Changes to a minibinder against an Acinetobacter baumannii hydrolase

The target was an SGNH/GDSL hydrolase family protein from Acinetobacter baumannii.

Target sequence: GKATLNDLDRTLTLEAARWAFWTLKKNFPNAVCFYANPLQRASADSTELAPLVDGLSKMALRYGFTLIDQHHECGIIRDLETGSQHLYLTDGLHPNTAGRILQANYIVSKVVSRMTF

Starting minibinder sequence: MKKPNVLIVGAGEYEEEDELVDEDGLKFNLIKYGDDIDEEEKKEYKKKLPEDARLILEKLEEEFERRRNQ

Predicted structure:
């Protein structure tokens, strides 16, 4: 069923993420590493997307990445992007100009807040 | 360290159902910031970034420069 297929897809995605995070830590051991999890999107129910977002976020934390939880915190909300509403996502998926600015401001603030000056 | 080496993964758009996985592994948008990239390489690197990632990098550069001057 749907849940079974989604579980397989998530497993493959999570293992690829594990490899990528491990590889980046191996190749750049002195870098401060951040992971920005996926934005909300109009095309996917939050319930369906949540296991992937959670799994990716936990995988990044496993490998010492600092999580930037843009899915929940950047201000782009699925319920404001469905139907004819396209406040931040041009097609319900890709940020428009306002969405890119909102995302960038959030990501930069999270990175700077964790760096020592 | 005066200029931190920073890696930001996933700071960009996810375009497809399988946007994080392909035949060769996970597809990343990756932003690198630090002083280990000379000015000419930095210019070329920025040209290759997607628009959203370039905006993030440019804002990050601006904020780090501002804080260094405080």
């Amino acid at each position: 069923g749907k849940a079974t297929l989604n579980d397989l897809d998530r497993t493959l995605t999570l293992e690829a993420a594990r490899w990528a995070f491990w590889t980046l830590k191996k190749n750049f051991p002195n870098a401060v590493c951040f992971y920005a999890n996926p934005l909300q999107r109009a095309s996917a129910d939050s319930t369906e997307l949540a296991p992937l977002v959670d799994g990716l976020s936990k995988m990044a934390l496993r490998y010492g990445f600092t999580l930037i939880d843009q899915h929940h915190e950047c201000g782009i909300i699925r319920d404001l992007e469905t139907g004819s509403q396209h406040l931040y996502l041009t097609d319900g998926l890709h940020p428009n100009t306002a969405g890119r600015i909102l995302q960038a401001n959030y990501i930069v603030s999270k990175v700077v807040s964790r760096m020592t000056f | 360290m005066k200029k931190p080496n920073v890696l930001i993964v996933g700071a960009g758009e996810y375009e497809e159902e399988d946007e994080l996985v392909d035949e060769d592994g996970l597809k990343f948008n990756l932003i690198k910031y630090g002083d280990d990239i000379d000015e000419e390489e930095k210019k070329e690197y920025k040209k290759k970034l997607p628009e959203d990632a370039r905006l993030i990098l440019e804002k990050l550069e601006e904020e780090f420069e501002r804080r260094r001057n405080q």

All structures and binding effects described here were predicted by computation, and none was measured in a laboratory.

The first step, Leu60→Gly, gave a far poorer predicted binder than the starting design. Leu60, on the binder's second helix, had rested against the target's Val108 and Val111, and with glycine no reliable bound arrangement emerged. Glycine has no side chain and also loosens helices, so it probably removed a hydrophobic anchor along with some of its support.

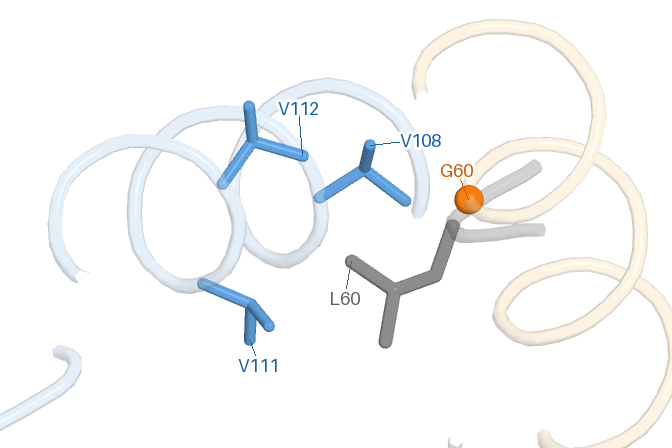
Leu60→Gly beside target Val108, Val111 and Val112, with the old side chain in gray, the new residue in orange and the target's residues in blue. Only one of the repeated predictions is pictured each time, with dashes for its possible hydrogen bonds; the text counts only contacts that most of the models share.

Ile56→Leu/Lys59→Pro, on the same helix, was predicted to bind far more weakly. Ile56 had covered the target's Ala104 and Ile107, while Lys59 had touched target Ala104 and hydrogen-bonded to Asn105. The variant could not be placed with confidence. Proline tends to break helices, but this pair could not show which change was responsible.

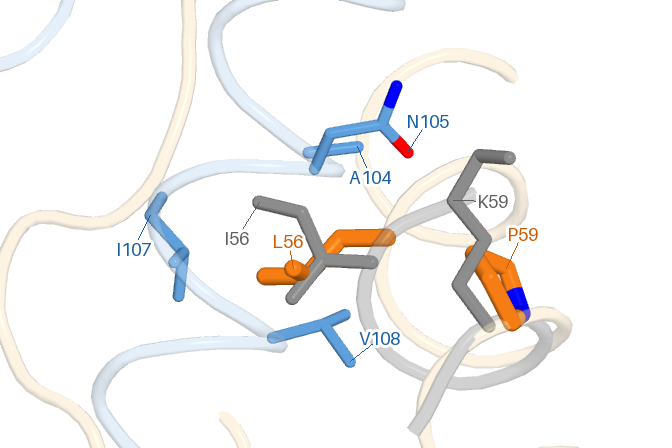
Ile56→Leu/Lys59→Pro with target Ala104, Asn105, Ile107 and Val108.

Next, Leu7→Trp/Tyr14→Arg was expected to hurt. On the binder's first strand, tryptophan kept the backbone hydrogen bonds to target Val32 and Phe34, but exchanged contact with Ala31 for Leu24. In the following loop, Tyr14 had lain against target Pro38, whereas arginine sat near the target's positively charged Arg41. Either charge repulsion or the bulkier ring may have outweighed the packing gained elsewhere.

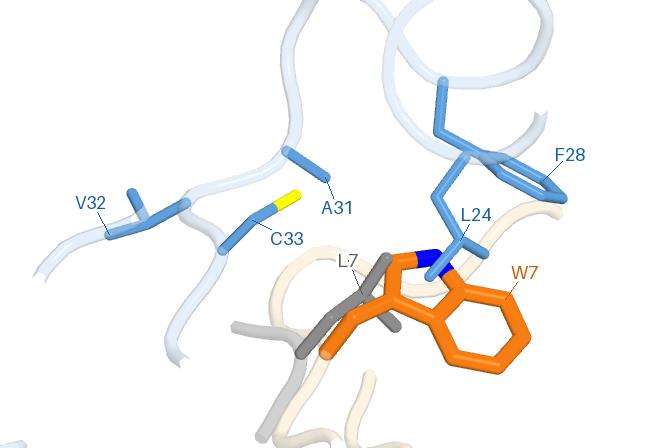
Leu7→Trp among target Leu24, Phe28, Ala31, Val32 and Cys33.

Ile56→Leu, now made alone on the starting design, gave a much poorer predicted binder. No dependable arrangement replaced the one in which isoleucine met target Ala104 and Ile107, so the earlier proline had not been needed for such a loss. Leucine and isoleucine differ only in where they branch, which suggested that this site was sensitive to shape as well as hydrophobicity.

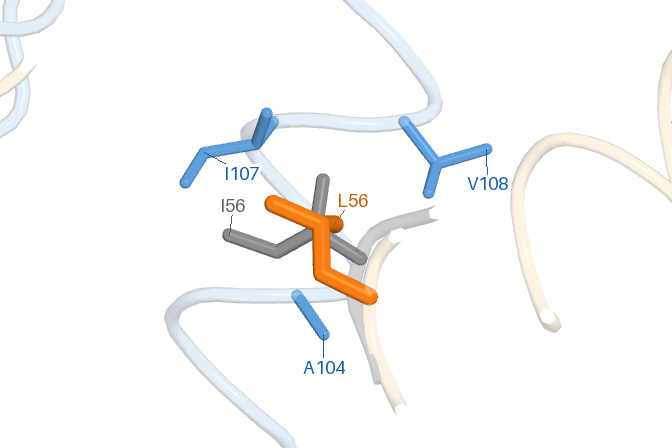
Ile56→Leu facing target Ala104, Ile107 and Val108.

Val9→Leu/Gly10→Gln/Asp22→Tyr was predicted to bind more tightly and became the best design so far. On the first strand, Leu9 kept valine's backbone bonds to target Phe34 and Ala36 and its contact with Tyr35, and reached Phe21 in place of Phe65. Neighbouring Gln10 only grazed the target, and loop position 22 made no lasting contact before or after.

The binder also shifted. Its Ala11 gained a backbone bond to target Ala36 and settled against Tyr35 and Pro38, while binder Ile8 and Tyr14 gave up some packing. Longer strand pairing was a plausible explanation, although no single change could take the credit.

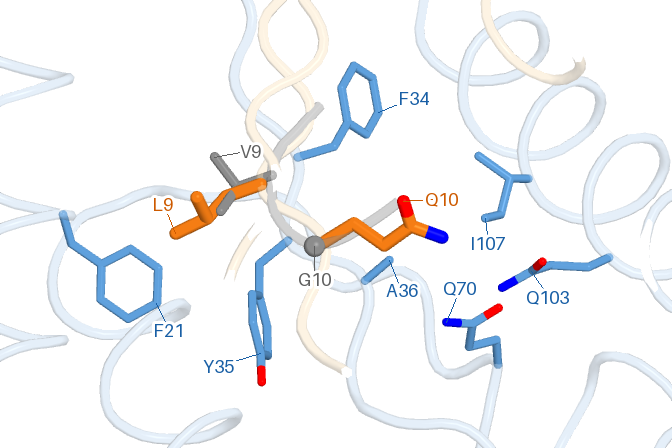
Val9→Leu/Gly10→Gln with target Phe21, Phe34, Tyr35, Ala36, Gln103 and Ile107.

Made on that new design, Glu23→Lys/Leu26→Tyr/Glu63→Pro was expected to hurt. In the binder's loop, position 23 lost its faint contacts, and position 26 left target Pro38 and merely brushed Thr13. On the helix, proline lost glutamate's contact with target Val108 and Val112, and binder Phe64 and Arg67 lost packing too, as though the end of the helix had been disturbed.

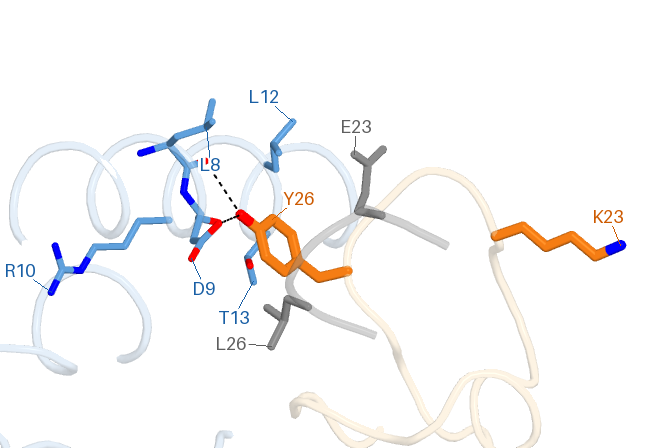
Glu23→Lys/Leu26→Tyr near target Asp9, Leu12 and Thr13, with the old binder superimposed on the new arrangement.

Lys59→Arg/Arg68→Ile left predicted binding about the same and was not kept. Arg59 preserved the hydrogen bond to target Asn105 but lost the contact with Ala104. Near the helix end, Ile68 leaned on target Phe117, which arginine had only skimmed. The loss and the gain may have cancelled, or both may have mattered little.

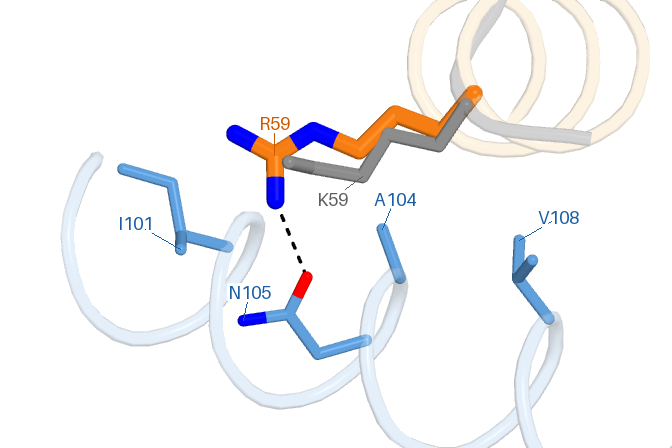
Lys59→Arg beside target Ile101, Ala104, Asn105 and Val108.

Tyr14→Gln/Glu63→Asp was expected neither to help nor to hurt, and was set aside. Binder position 14 was by now marginal, trading a light touch on target Gln103 for one on His94. The shorter Asp63 still reached target Val108 and Val112, so the interface had changed little.

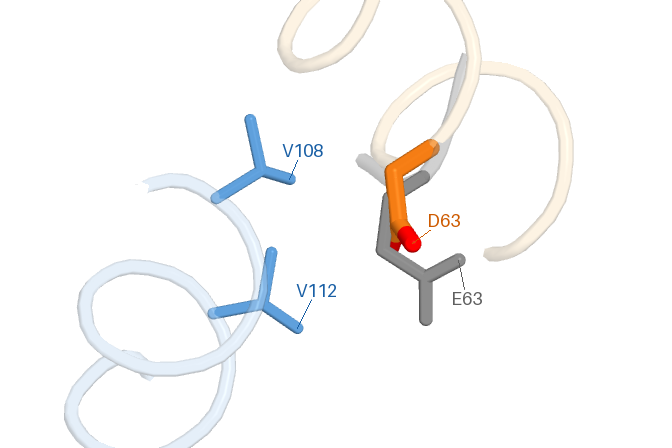
Glu63→Asp with target Val108 and Val112.

The step Ile8→Met/Leu30→Phe/Glu63→Arg produced a far poorer predicted binder. Ile8 on the first strand had met target Phe34 and Val111, Leu30 on the second strand had met target Leu24, and Glu63 had met target Val108 and Val112. Altering both strands and the helix together left no trustworthy model of the complex, and the cause could not be singled out.

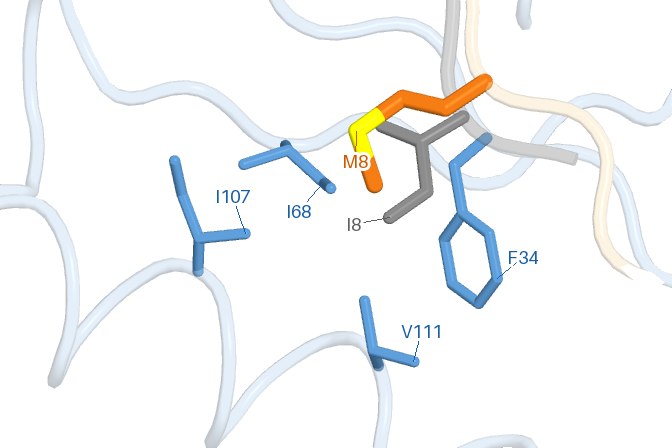
Ile8→Met among target Phe34, Ile68, Ile107 and Val111.

With Val21→Met/Leu60→Glu, the design was predicted to bind much more weakly. Met21 found new loop contacts with target Ala16 and Ala17, but Glu60 left target Val108 and Val111 and only grazed Phe117. The binder shifted, losing the salt bridge from its Glu51 to target Arg100. The cost of burying a charge against valines seemed the likeliest cause, consistent with glycine's earlier effect at this hydrophobic site.

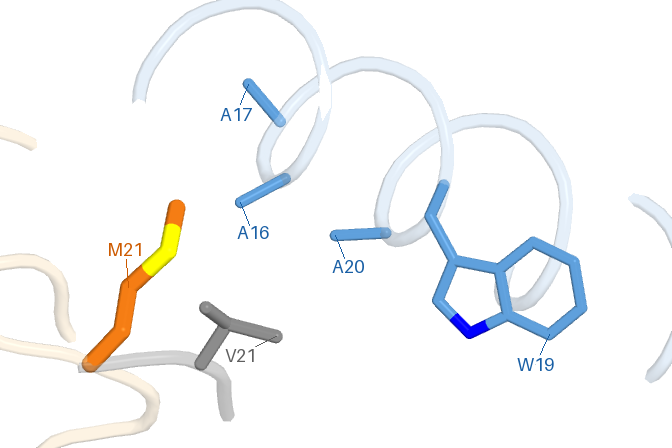
Val21→Met beside target Ala16, Ala17, Trp19 and Ala20.

Leu20→Pro/Leu30→Phe/Leu60→His was expected to hurt greatly, and no convincing bound position was found. Loop residue Leu20 had made no stable contact, whereas Leu30 had touched target Leu24 and Leu60 the target's valines. A polar histidine plausibly suited that patch poorly, though the proline or phenylalanine could also have contributed.

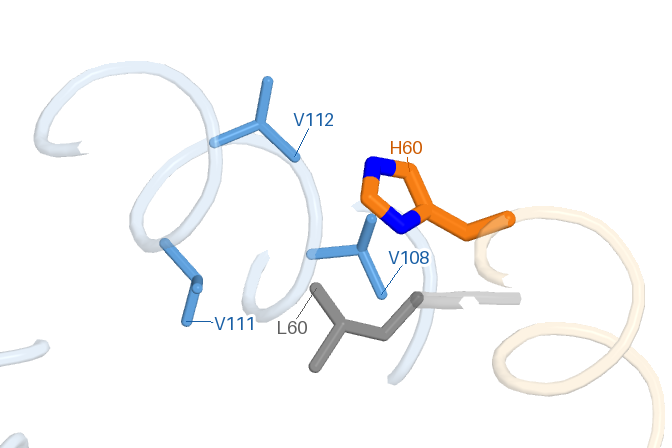
Leu60→His near target Val108, Val111 and Val112, with the variant superimposed on the earlier design's arrangement.

Ala11→Val/Glu23→Trp made a much poorer predicted binder. Ala11 had fitted against target Tyr35 and Pro38 while bonding to the backbone of Ala36, and binder Glu23 had scarcely reached the target. The variant had no reliable placement. A branched valine may have crowded the end of the paired strand, but the large tryptophan could not be excluded.

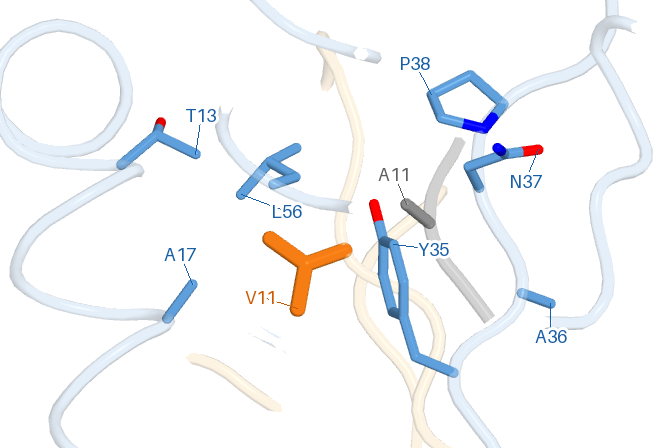
Ala11→Val with target Tyr35, Ala36, Asn37, Pro38 and Leu56.

The single change Phe64→Ile was expected to help, and it was carried forward. Late in the second helix, isoleucine kept contact with target Met115 and Phe117 while giving up Val112. Binder Ile8 regained target Ile107 and binder Arg68 settled onto target Phe117, although a salt bridge from binder Glu13 to target Arg41 disappeared. The smaller hydrophobic side chain perhaps let the helix seat more comfortably.

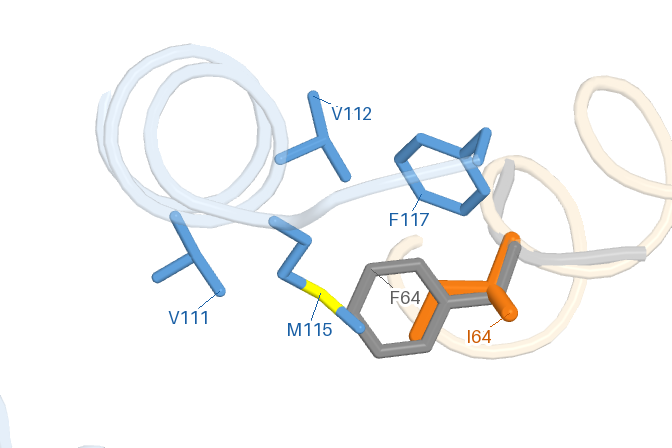
Phe64→Ile among target Val111, Val112, Met115 and Phe117.

Asn5→Asp/Val21→Ile was predicted to bind about as well as the best design so far, and was not adopted. Binder position 5 bonded to target Val32 through its backbone, which aspartate could do equally well. Position 21 moved its glancing contact from target Thr13 to Asp9, and binder Ile8 slipped off target Ile107.

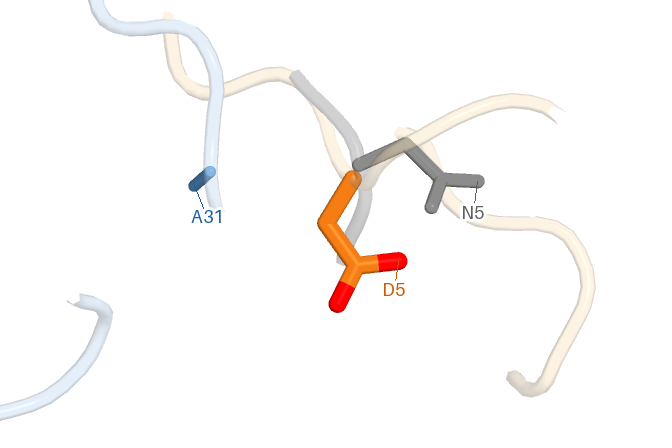
Asn5→Asp beside target Ala31.

Leu20→Phe/Lys59→Met made no clear difference to predicted binding and was left behind. Binder position 20 still had no regular partner on the target. Methionine lost the hydrogen bond to target Asn105 but lay along both Ala104 and Asn105, suggesting that packing could stand in for that bond.

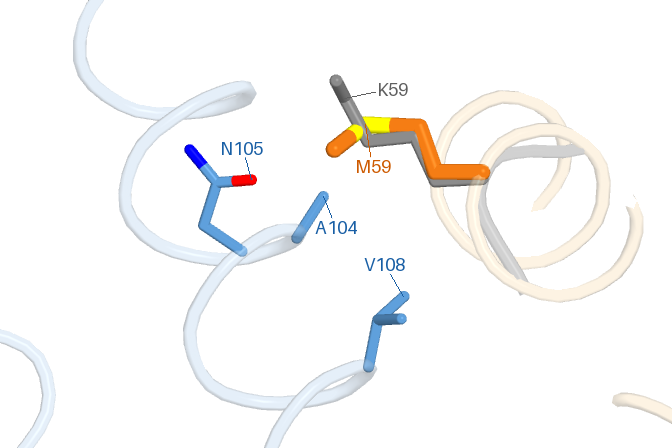
Lys59→Met with target Ala104, Asn105 and Val108.

Asp52→Arg/Glu63→Gln gave a roughly equal predicted binder, so the best design so far stood. Arg52 left target Arg100 and only brushed Pro95, while Gln63 kept target Val108 but lost Val112. These particular helix contacts appeared to be dispensable.

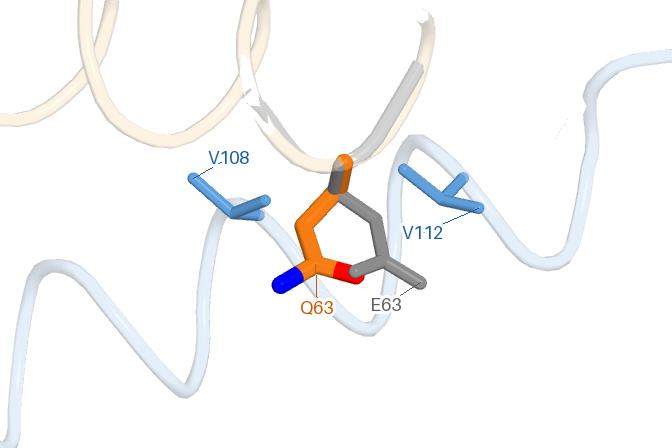
Glu63→Gln facing target Val108 and Val112.

Asn5→Thr/Val21→Ile was predicted to bind more tightly, and both changes were kept. Thr5 made the same backbone bond to target Val32, Ile21 lightly touched target Ala16, and binder Phe28 lost contact with target Tyr35, so the contacts did not explain the gain. The earlier variant with Ile21 differed only in carrying Asp5, which pointed to threonine as the better choice there, possibly because it favors strands.

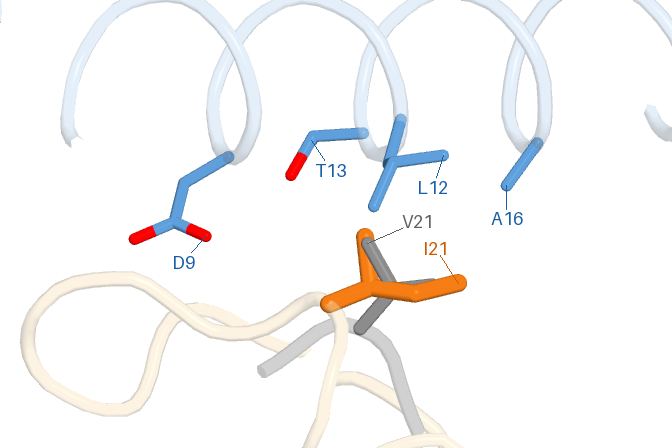
Val21→Ile near target Asp9, Leu12, Thr13 and Ala16.

Thr5→Asp/Ile21→Leu/Ile64→Phe yielded a poorer predicted binder. The backbone bond at position 5 survived, and position 21 stayed peripheral. Phe64 recovered target Val112, but binder Arg68 came off target Phe117. The result agreed with the earlier preferences for Thr5 and Ile64, without dividing the loss among the changes.

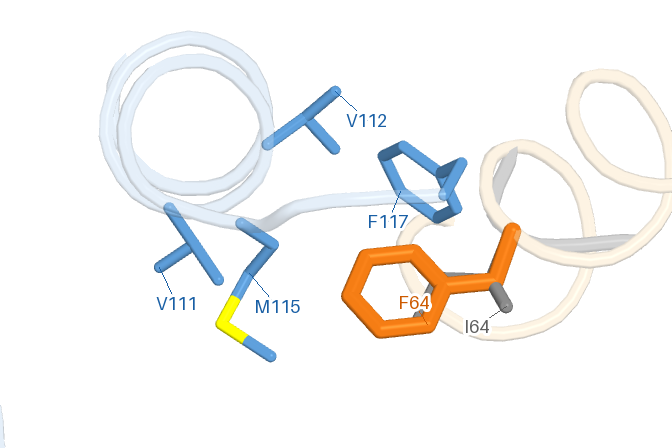
Ile64→Phe among target Val111, Val112, Met115 and Phe117.

Glu51→Gln/Arg68→Pro was expected to hurt. Neutral glutamine still lay against target Arg100 but could not form the salt bridge, and proline lost arginine's contact with target Phe117. A weaker hold at either end of the helix could have accounted for the result.

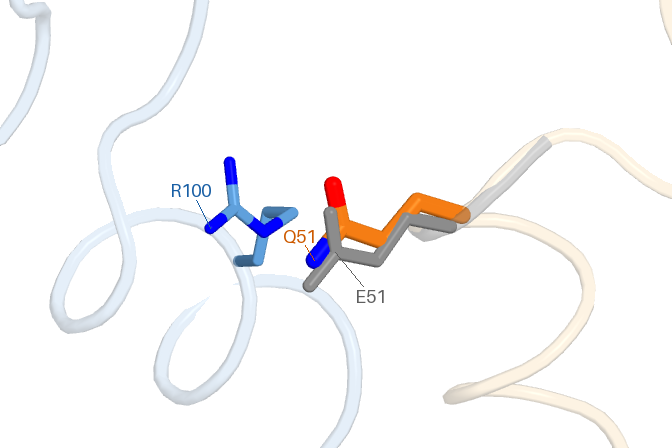
Glu51→Gln beside target Arg100.

The best design overall therefore carried Asn5→Thr/Val9→Leu/Gly10→Gln/Val21→Ile/Asp22→Tyr/Phe64→Ile. It was a far better predicted binder than the starting design, and its interface was modelled with confidence.

Final sequence: MKKPTVLILQAGEYEEEDELIYEDGLKFNLIKYGDDIDEEEKKEYKKKLPEDARLILEKLEEEIERRRNQ

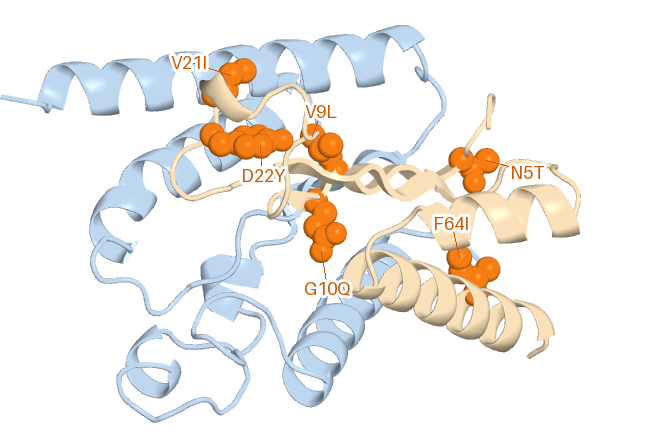
The whole final complex, with the target in pale blue, the binder in pale orange and the side chains that differ from the start as orange spheres.

Taken together, the predictions favored a binder that held this target with a strand and a helix. The strand, from binder position 5 to 11, paired its backbone with target Val32, Phe34 and Ala36. It did best with threonine at 5, aliphatic side chains at 6 through 9 and a small alanine at 11, although Leu9 arrived with other changes and Ala11 was never varied alone. Binder Leu26, Phe28 and Leu30 added hydrophobic contacts alongside.

On the helix, the predictions favored isoleucine at 56 against target Ala104 and Ile107, leucine at 60 against target Val108 and Val111, and isoleucine over phenylalanine at 64 against target Met115 and Phe117. A negative charge at 51, opposite target Arg100, was probably worth keeping. Binder positions 52, 59 and 63 were more tolerant, accepting several replacements with little predicted effect.

The clearest things to avoid were leucine at 56 and glycine at 60, each of which was expected to hurt greatly on its own. Combined changes also argued, less directly, against polar or charged residues at 60, proline in the binding helix, bulkier side chains at 7, 11 and 30, and a positive charge near the target's Arg41.